# Mutating an antibody Fv against cofilin

The target is cofilin: MSRSGVAVADESMKAFNDLKLGKKYKFVLYGLNDSKTEIIVKETSDAQDYDAFLEKLPEDDCLYAVYDFEYEIGGNEGKRSKIIFYTWSPDTAPVRAKMVYASSKDALRRALNGVSTDIQGTDFSEVAYESVLDRVSKGAGSH

The starting Fv, numbered sequentially along each chain: VH: QVQLQQSGPELVRPGVSVKISCKGSGYDLATSLIHWVKQSHAESLEWIGVIFPGLDKINYNQKFKDKATMTVDISSSTAYLELARLTSEDSAIYYCARTGIFAGSFAYWGQGTLVTVSS VL: DIVMTQTPKFLLVSAGDKVTITCKASQSILVTLTWYQQKPGQSPKLLIYYASSRYTGVPDRFTGSGYGTDFTFTISTVQAEDLAVYFCQQGSNKPYTFGGGTKVEIK

Structure prediction before any mutation:
Amino acid sequence: MSRSGVAVADESMKAFNDLKLGKKYKFVLYGLNDSKTEIIVKETSDAQDYDAFLEKLPEDDCLYAVYDFEYEIGGNEGKRSKIIFYTWSPDTAPVRAKMVYASSKDALRRALNGVSTDIQGTDFSEVAYESVLDRVSKGAGSH
Amino acid sequence: QVQLQQSGPELVRPGVSVKISCKGSGYDLATSLIHWVKQSHAESLEWIGVIFPGLDKINYNQKFKDKATMTVDISSSTAYLELARLTSEDSAIYYCARTGIFAGSFAYWGQGTLVTVSS
Amino acid sequence: DIVMTQTPKFLLVSAGDKVTITCKASQSILVTLTWYQQKPGQSPKLLIYYASSRYTGVPDRFTGSGYGTDFTFTISTVQAEDLAVYFCQQGSNKPYTFGGGTKVEIK
């Protein structure tokens, strides 16, 4: 049970597994239903361009997201991928939305097995490709 | 409250360039996106593109990539749209716009800048 | 590009009439459909987002519905102040595209 009492909808878990196991989606956007009782899927996409993902982040509202983040390590090591979990909470979102999304995060995050990196974003610079790349390349095993 | 104030109307000859400004208030341009939209007549709206001021990233509608140049000056909270080599086809009202609660919808619009290209 | 086909192009109605406008997308956009109102001399105003969600301050006589490719916008009881051009817009894929507009006039 989450701190807020919010449940995770079955379709939310299915969409995550389709991204993680099925490679059907590049990203999934999650939010609360109108009654604030469940975390539901807002949108899914197989768009490969990271800017397409950034353009889906609302400027005046909160959401959660997962992204199948591909990146290269050095010239000879090829591509890697990690599943990133985002908490999007821009300063211009309503205070109540920021509070409800903060208290509901653990319900979703605990249900998502296989997420390697968590990112809190309040503006686009914090979730930009280069910022995420820095986090994923340095956070794991950084010296 | 978010406000977008555009520069005034332009009456120009074919072949010249024009630069339209969009000054924002009530938000931080460095953490926002700015979109531009063309309205050729009452029933014809076209998306020109989007600029991410804080990331120096720009995405143009391919139709406009050789016509339009989007820039920003974060210090003055002003976005710009430059239109090159104007023809009568470029006569339109040009809007700056921002999204809000839903990223696919424009919640905030400037008042529009009329560009008239006379021959 | 996703083509948005909006019908009808023009409506002449009386105050109190029901107005129905449809918008068809050339491929599925799920629910990423927006409706705008543009009164004479004004900028577009957001009425409906996510196909059916009313924006803040929008009267409940304005409704939207639809999923996938077929979308409907309704004014249940039109008022004189509703004289405007109405547009749909898809926000699913770049470039974002608009319907051709519906001019609503009140006789």
């Amino acid at each position: 049970m989450s701190r807020s009492g919010v449940a995770v909808a079955d379709e939310s878990m299915k969409a995550f597994n389709d991204l993680k196991l099925g490679k059907k989606y590049k990203f999934v956007l999650y939010g609360l239903n109108d009654s604030k009782t469940e975390i539901i899927v807002k949108e899914t996409s197989d768009a490969q361009d990271y800017d397409a993902f950034l353009e889906k982040l609302p400027e005046d509202d909160c959401l959660y997201a997962v992204y199948d983040f591909e990146y290269e390590i050095g010239g000879n090591e090829g591509k890697r991928s990690k599943i990133i979990f985002y908490t999007w909470s821009p300063d211009t979102a309503p205070v109540r939305a920021k509070m409800v999304y903060a208290s509901s995060k653990d319900a979703l995050r605990r249900a998502l097995n296989g997420v390697s990196t968590d990112i809190q974003g309040t503006d686009f610079s914090e979730v930009a490709y280069e910022s995420v790349l820095d986090r994923v390349s340095k956070g794991a095993g950084s010296h | 409250q978010v406000q977008l104030q555009q520069s005034g109307p332009e009456l120009v000859r074919p072949g010249v360039s024009v630069k339209i400004s969009c000054k924002g208030s009530g938000y931080d341009l460095a953490t926002s996106l700015i979109h531009w939209v063309k309205q050729s007549h009452a029933e014809s709206l076209e998306w020109i593109g989007v600029i991410f001021p804080g990331l120096d990233k720009i995405n143009y509608n391919q139709k406009f990539k050789d016509k339009a140049t989007m820039t920003v000056d974060i210090s003055s909270s002003t976005a710009y749209l430059e239109l090159a080599r104007l023809t009568s086809e470029d006569s339109a009202i040009y809007y700056c716009a921002r999204t809000g609660i839903f990223a696919g919808s424009f919640a905030y619009w400037g008042q529009g800048t009329l560009v008239t290209v006379s021959s | 590009d996703i083509v948005m086909t909006q019908t009808p192009k023009f409506l002449l109605v009386s105050a109190g009439d029901k107005v129905t406008i449809t918008c068809k997308a050339s491929q599925s956009i799920l629910v990423t459909l927006t409706w705008y109102q543009q009164k004479p001399g004004q900028s577009p105003k957001l009425l409906i987002y996510y196909a059916s969600s009313r924006y803040t301050g929008v009267p409940d006589r304005f409704t939207g519905s639809g999923y996938g490719t077929d979308f409907t916008f309704t004014i249940s009881t039109v008022q004189a102040e509703d004289l405007a051009v109405y547009f749909c817009q898809q926000g699913s894929n770049k470039p974002y595209t608009f319907g051709g507009g519906t001019k609503v006039e009140i006789k």

All structures and binding changes here were predicted computationally, and none was confirmed by measurement.

## VH phenylalanine 59 and alanine 100

With phenylalanine in place of VH Asn59 and alanine in place of VH Gly100, the binder was predicted to grip cofilin far worse. Asn59 had hydrogen-bonded to cofilin's Glu55, which phenylalanine's ring cannot do. Gly100, in CDR-H3, had paired backbone to backbone with the target's loop at Glu59 and Asp60, where space may be tight. The variant could not be placed reliably, so the cause stayed uncertain.

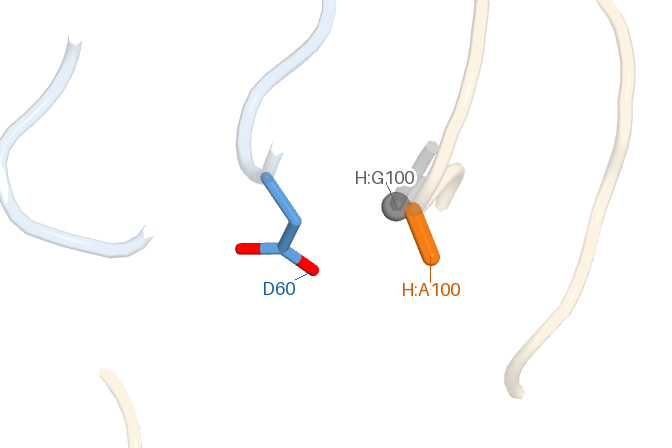
Alanine in place of VH Gly100 near cofilin's Asp60, with the old side chain gray, the new orange and target residues blue. Dashes in these pictures mark polar contacts in a single prediction; the description keeps to bonds found in a majority of the models.

## VH lysine 50 and arginine 100

Lysine in place of VH Val50, with arginine in place of VH Gly100, was computed to be highly unfavorable for binding. Val50 had only grazed cofilin's Glu55. Positive charges might seem suited to this acidic surface, but no dependable complex emerged, perhaps because the long side chains lacked room. The starting design remained the incumbent.

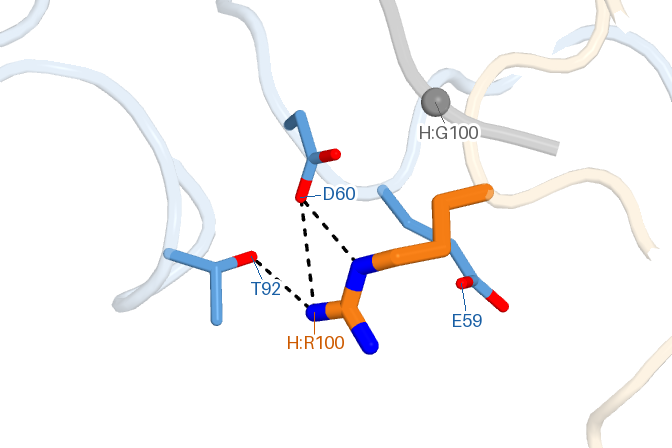
Arginine in place of VH Gly100, with cofilin's Glu59, Asp60 and Thr92.

## VH arginine 57 and serine 99

Compared with the incumbent, the binder carrying arginine in place of VH Lys57 and serine in place of VH Thr99 showed a gain in predicted affinity. In CDR-H2, the lysine had rested against cofilin's Asp51 and formed a salt bridge with Glu130. Arginine bridged to Asp51 instead, which also gained a hydrogen bond from VH Asn59. Serine preserved threonine's hydrogen bond to the target's Glu59. Either mutation could have supplied the benefit, and both were carried forward.

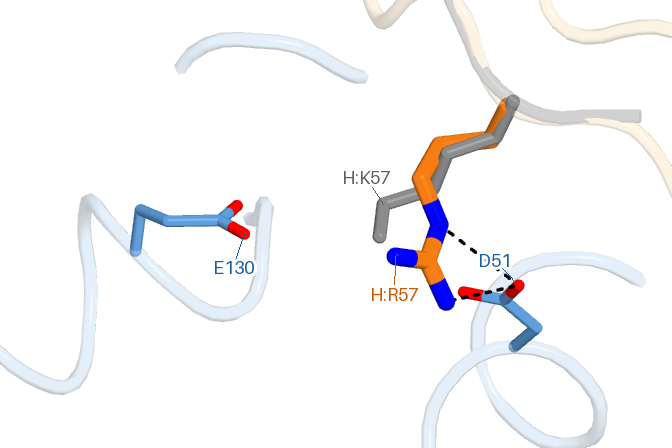
Arginine in place of VH Lys57, with cofilin's Asp51 and Glu130.

## VH lysine 33

Lysine in place of VH Leu33 improved predicted binding. In CDR-H1, leucine had packed against cofilin's Glu59 and Phe124, with a backbone hydrogen bond to Glu59. Lysine kept that bond, added a salt bridge to Glu59 and hydrogen-bonded to the target backbone at Glu55 and Leu57. Its amino group probably suited this cluster of oxygens better than a hydrocarbon could. Although VH Thr31, Ser32 and Phe52 each gave up a contact, this became the incumbent.

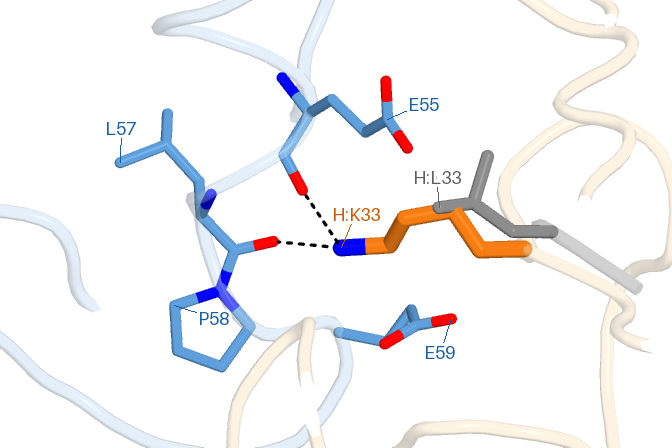
Lysine in place of VH Leu33, the old binder laid onto the new pose, with cofilin's Glu55, Leu57, Pro58 and Glu59.

## VH leucine 101 and threonine 102

With leucine in place of VH Ile101 and threonine in place of VH Phe102, the modelled grip on the target was better. Leucine brushed cofilin's Pro58 and Asp61, as isoleucine had. Threonine retained phenylalanine's faint contact with Pro58 but not with Glu43. These marginal CDR-H3 contacts did not explain the gain. Both mutations joined the incumbent.

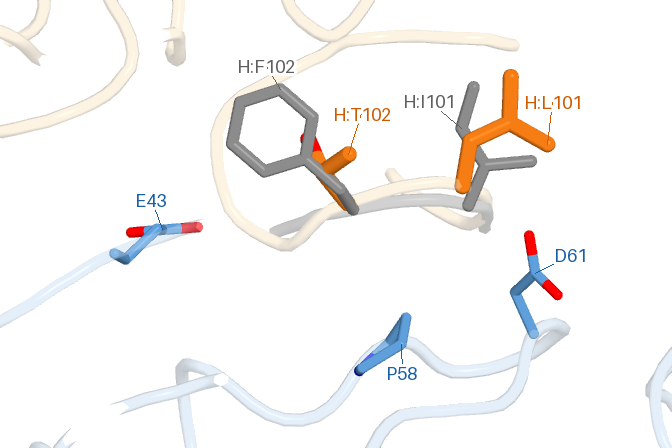
Leucine and threonine in place of VH Ile101 and Phe102, with cofilin's Glu43, Pro58 and Asp61.

## VH tryptophan 52 and VL arginine 96

Tryptophan in place of VH Phe52, with arginine in place of VL Tyr96, was predicted to be strongly unfavorable. Tryptophan kept the packing on cofilin's Glu55 and Phe124 and added Leu54. However, where tyrosine had lightly met the target's Glu55 and Lys56, arginine put a positive charge beside Lys56. VH Lys33 also lost several contacts. Repulsion was a plausible cause, though the larger ring may have contributed.

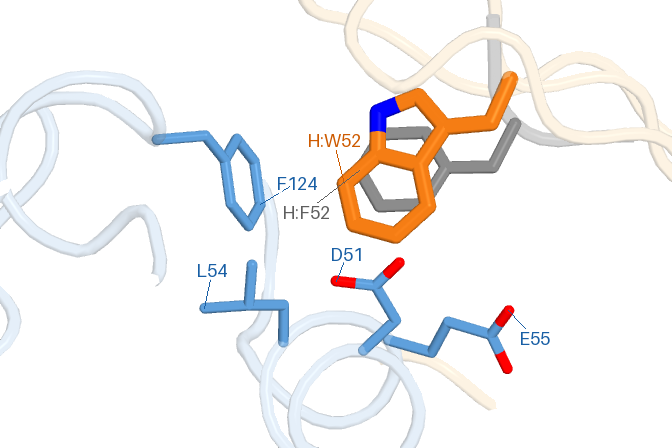
Tryptophan in place of VH Phe52, with cofilin's Asp51, Leu54, Glu55 and Phe124.

## VH asparagine 98 and lysine 100

Relative to the incumbent, the binder with asparagine in place of VH Arg98 and lysine in place of VH Gly100 lost predicted affinity. Arginine had packed on cofilin's Glu59 and bridged to Asp60, whereas asparagine hardly reached Glu59. Lys100 made backbone bonds and salt bridges to both acids, showing that a side chain could fit there, but VH Lys33 lost its hold on Glu59. The new bridges apparently did not repay the old ones.

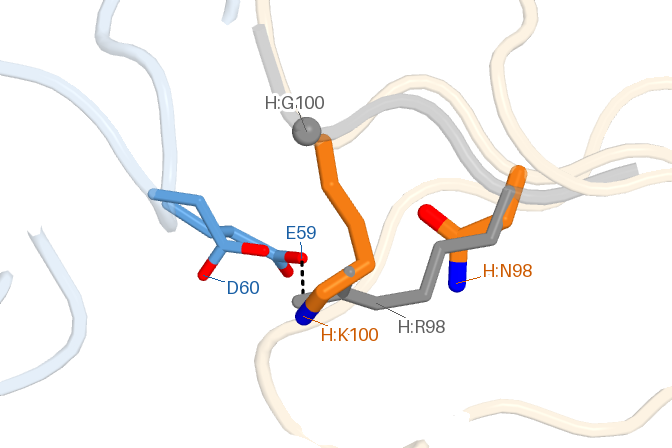
Asparagine and lysine in place of VH Arg98 and Gly100, with cofilin's Glu59 and Asp60.

## VH arginine 99

Arginine in place of VH Ser99 greatly weakened computed binding. Serine's small hydroxyl had hydrogen-bonded to cofilin's Glu59, and the arginine variant found no trustworthy binding position. Its charge complemented glutamate, so bulk was the likelier problem.

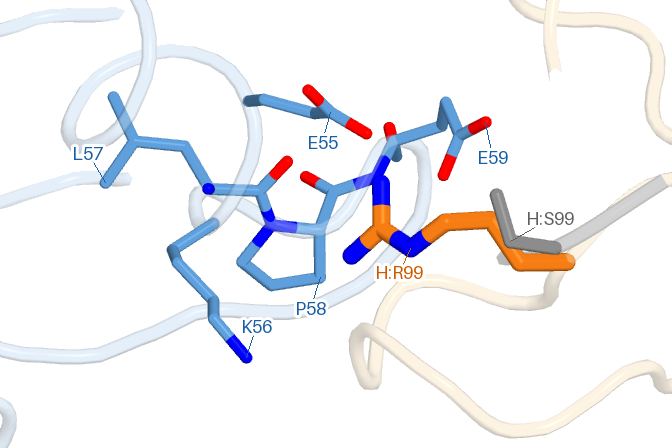
Arginine in place of VH Ser99, laid onto the earlier design's pose, with cofilin's Glu55 through Glu59.

## VH proline 55 and glutamine 108

With proline in place of VH Leu55 and glutamine in place of VH Tyr108, the binder was expected to grip about as well as before. Proline kept leucine's packing on cofilin's Asp51 but lost Leu54, which VH Phe52 picked up. Glutamine let go of tyrosine's slight contact with the target's Asp60. Both positions seemed tolerant, but neither mutation was kept.

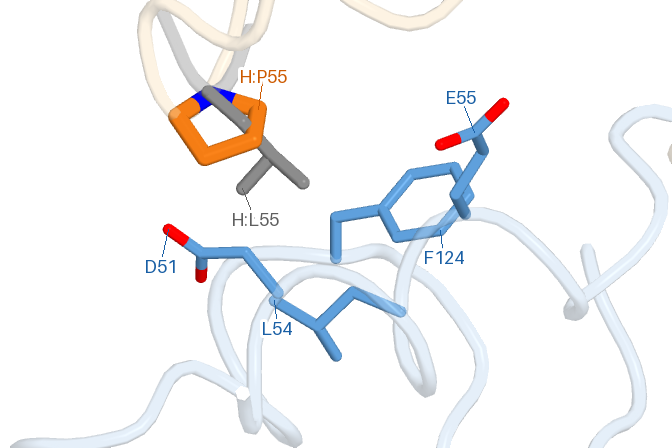
Proline in place of VH Leu55, with cofilin's Asp51, Leu54, Glu55 and Phe124.

## VH histidine 33 and lysine 98

Histidine in place of VH Lys33, with lysine in place of VH Arg98, was unfavorable for modelled binding. Lys98 maintained the bridge to cofilin's Asp60 and added one to Glu59. Histidine still hydrogen-bonded to Glu59, but lacked lysine's salt bridge and its bonds to the target backbone at Glu55 and Leu57. A shorter, mostly neutral side chain probably served this site less well, though the trial did not isolate it.

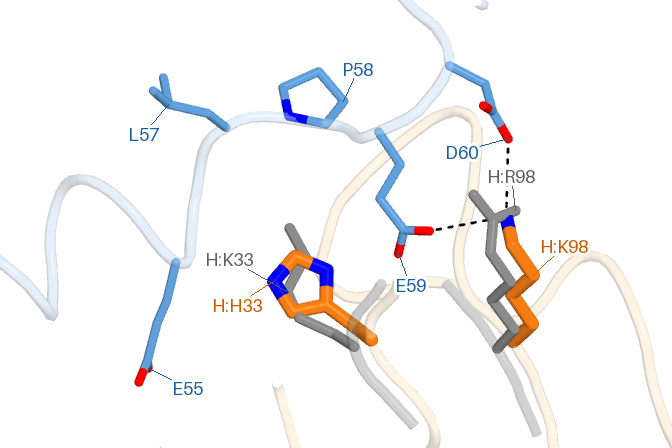
Histidine and lysine in place of VH Lys33 and Arg98, with cofilin's Glu55 and Leu57 through Asp60.

## VH aspartate 99 and VL isoleucine 49

Against the incumbent, the binder carrying aspartate in place of VH Ser99 and isoleucine in place of VL Tyr49 showed a large loss of predicted affinity. Serine's bond to cofilin's Glu59 vanished, as did the framework tyrosine's glancing contact with Asp61, and neither replacement engaged the target steadily. VH Lys33 also lost its bridge to Glu59. Aspartate may have repelled the glutamate that serine had held.

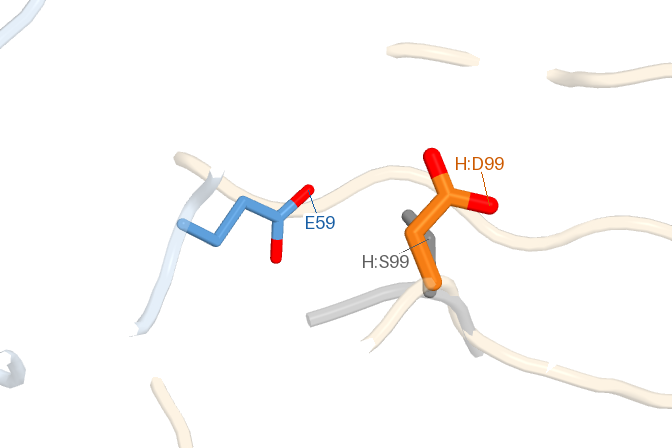
Aspartate in place of VH Ser99, with cofilin's Glu59.

## VH leucine 52

Leucine in place of VH Phe52 weakened predicted binding. Phenylalanine had packed on cofilin's Glu55 and Phe124, while leucine reached only Glu55. VH Leu55 took up contact with Phe124 but left the target's Asp51, and VH Lys33 lost a backbone partner. This lone mutation suggested that the aromatic ring filled the site better.

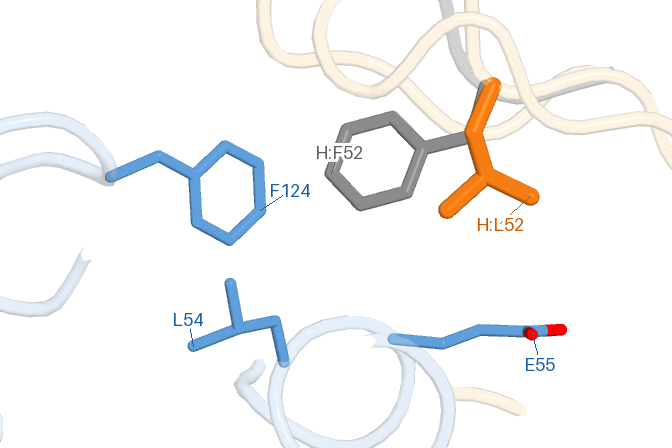
Leucine in place of VH Phe52, with cofilin's Leu54, Glu55 and Phe124.

## VH methionine 55 and asparagine 99

With methionine in place of VH Leu55 and asparagine in place of VH Ser99, the computed grip was worse. Methionine extended the packing on cofilin's Asp51 and Leu54 to Glu55. Asparagine merely skimmed the target's Glu59 and Asp60, without serine's hydrogen bond, and VH Lys33 shed contacts. Those losses may have outweighed the extra packing.

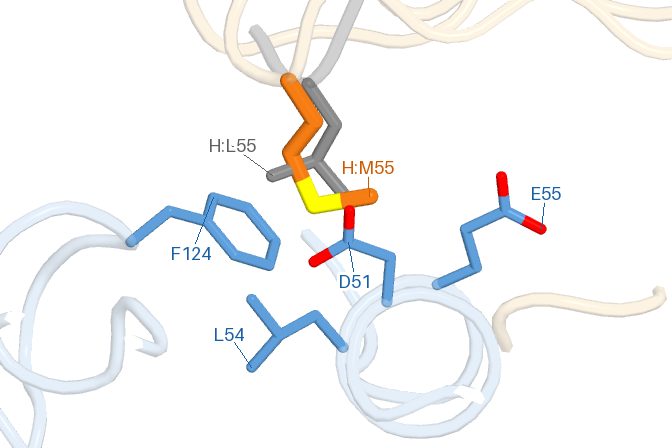
Methionine in place of VH Leu55, with cofilin's Asp51, Leu54, Glu55 and Phe124.

## VH tyrosine 33 and VL tryptophan 32

Tyrosine in place of VH Lys33, with tryptophan in place of VL Thr32, was predicted to be very unfavorable. Tryptophan kept threonine's packing on cofilin's Glu43, hydrogen-bonded to it and reached Lys56. Tyrosine lay against the target's Glu55 and Phe124 but made none of lysine's polar bonds, the likelier source of the loss.

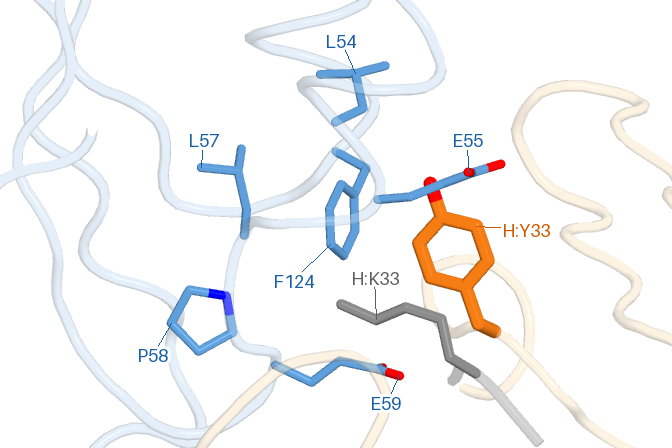
Tyrosine in place of VH Lys33, with cofilin's Leu54, Glu55, Leu57, Pro58, Glu59 and Phe124.

## What the predictions favor against cofilin

The best design came from the fifth trial and carried VH Lys33, Arg57, Ser99, Leu101 and Thr102. Its interface was modelled confidently, and its predicted binding was far better than the starting design's.

Its sequence: VH: QVQLQQSGPELVRPGVSVKISCKGSGYDLATSKIHWVKQSHAESLEWIGVIFPGLDRINYNQKFKDKATMTVDISSSTAYLELARLTSEDSAIYYCARSGLTAGSFAYWGQGTLVTVSS VL: DIVMTQTPKFLLVSAGDKVTITCKASQSILVTLTWYQQKPGQSPKLLIYYASSRYTGVPDRFTGSGYGTDFTFTISTVQAEDLAVYFCQQGSNKPYTFGGGTKVEIK

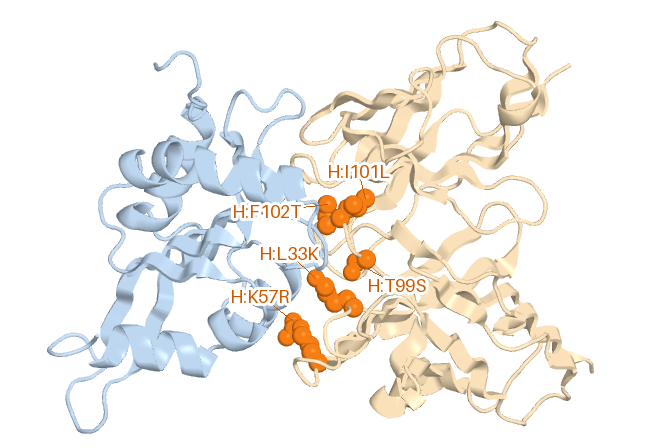
The final complex, cofilin pale blue and the binder pale orange, with side chains that differ from the start as orange spheres.

The predictions favored well-placed positive charges against cofilin's acidic helix and loop. VH Lys33 had the clearest support, binding Glu59 and the neighboring target backbone. VH Arg57 bridged to cofilin's Asp49 and Glu55, VH Arg98 to Asp60, and VL Lys94 to Glu55. A small hydroxyl at VH 99 and glycine at VH 100 suited the Glu59 loop, although glycine was never replaced alone. Phenylalanine at VH 52 covered the target's Phe124, while VH 55 appeared more flexible in what it accepted.

The light chain also met cofilin's Lys42 and Glu43 through VL residues 30 to 32 and Tyr50, Asp34 through VL Ser52 and Ser53, and Lys56 through the backbone of VL Gly91 and Ser92.

The models argued against arginine at VH 99 and leucine at VH 52. Less directly, they discouraged aspartate or asparagine at VH 99, rings at VH 33, positive charge beside cofilin's Lys56, and new contacts made at the expense of VH Lys33.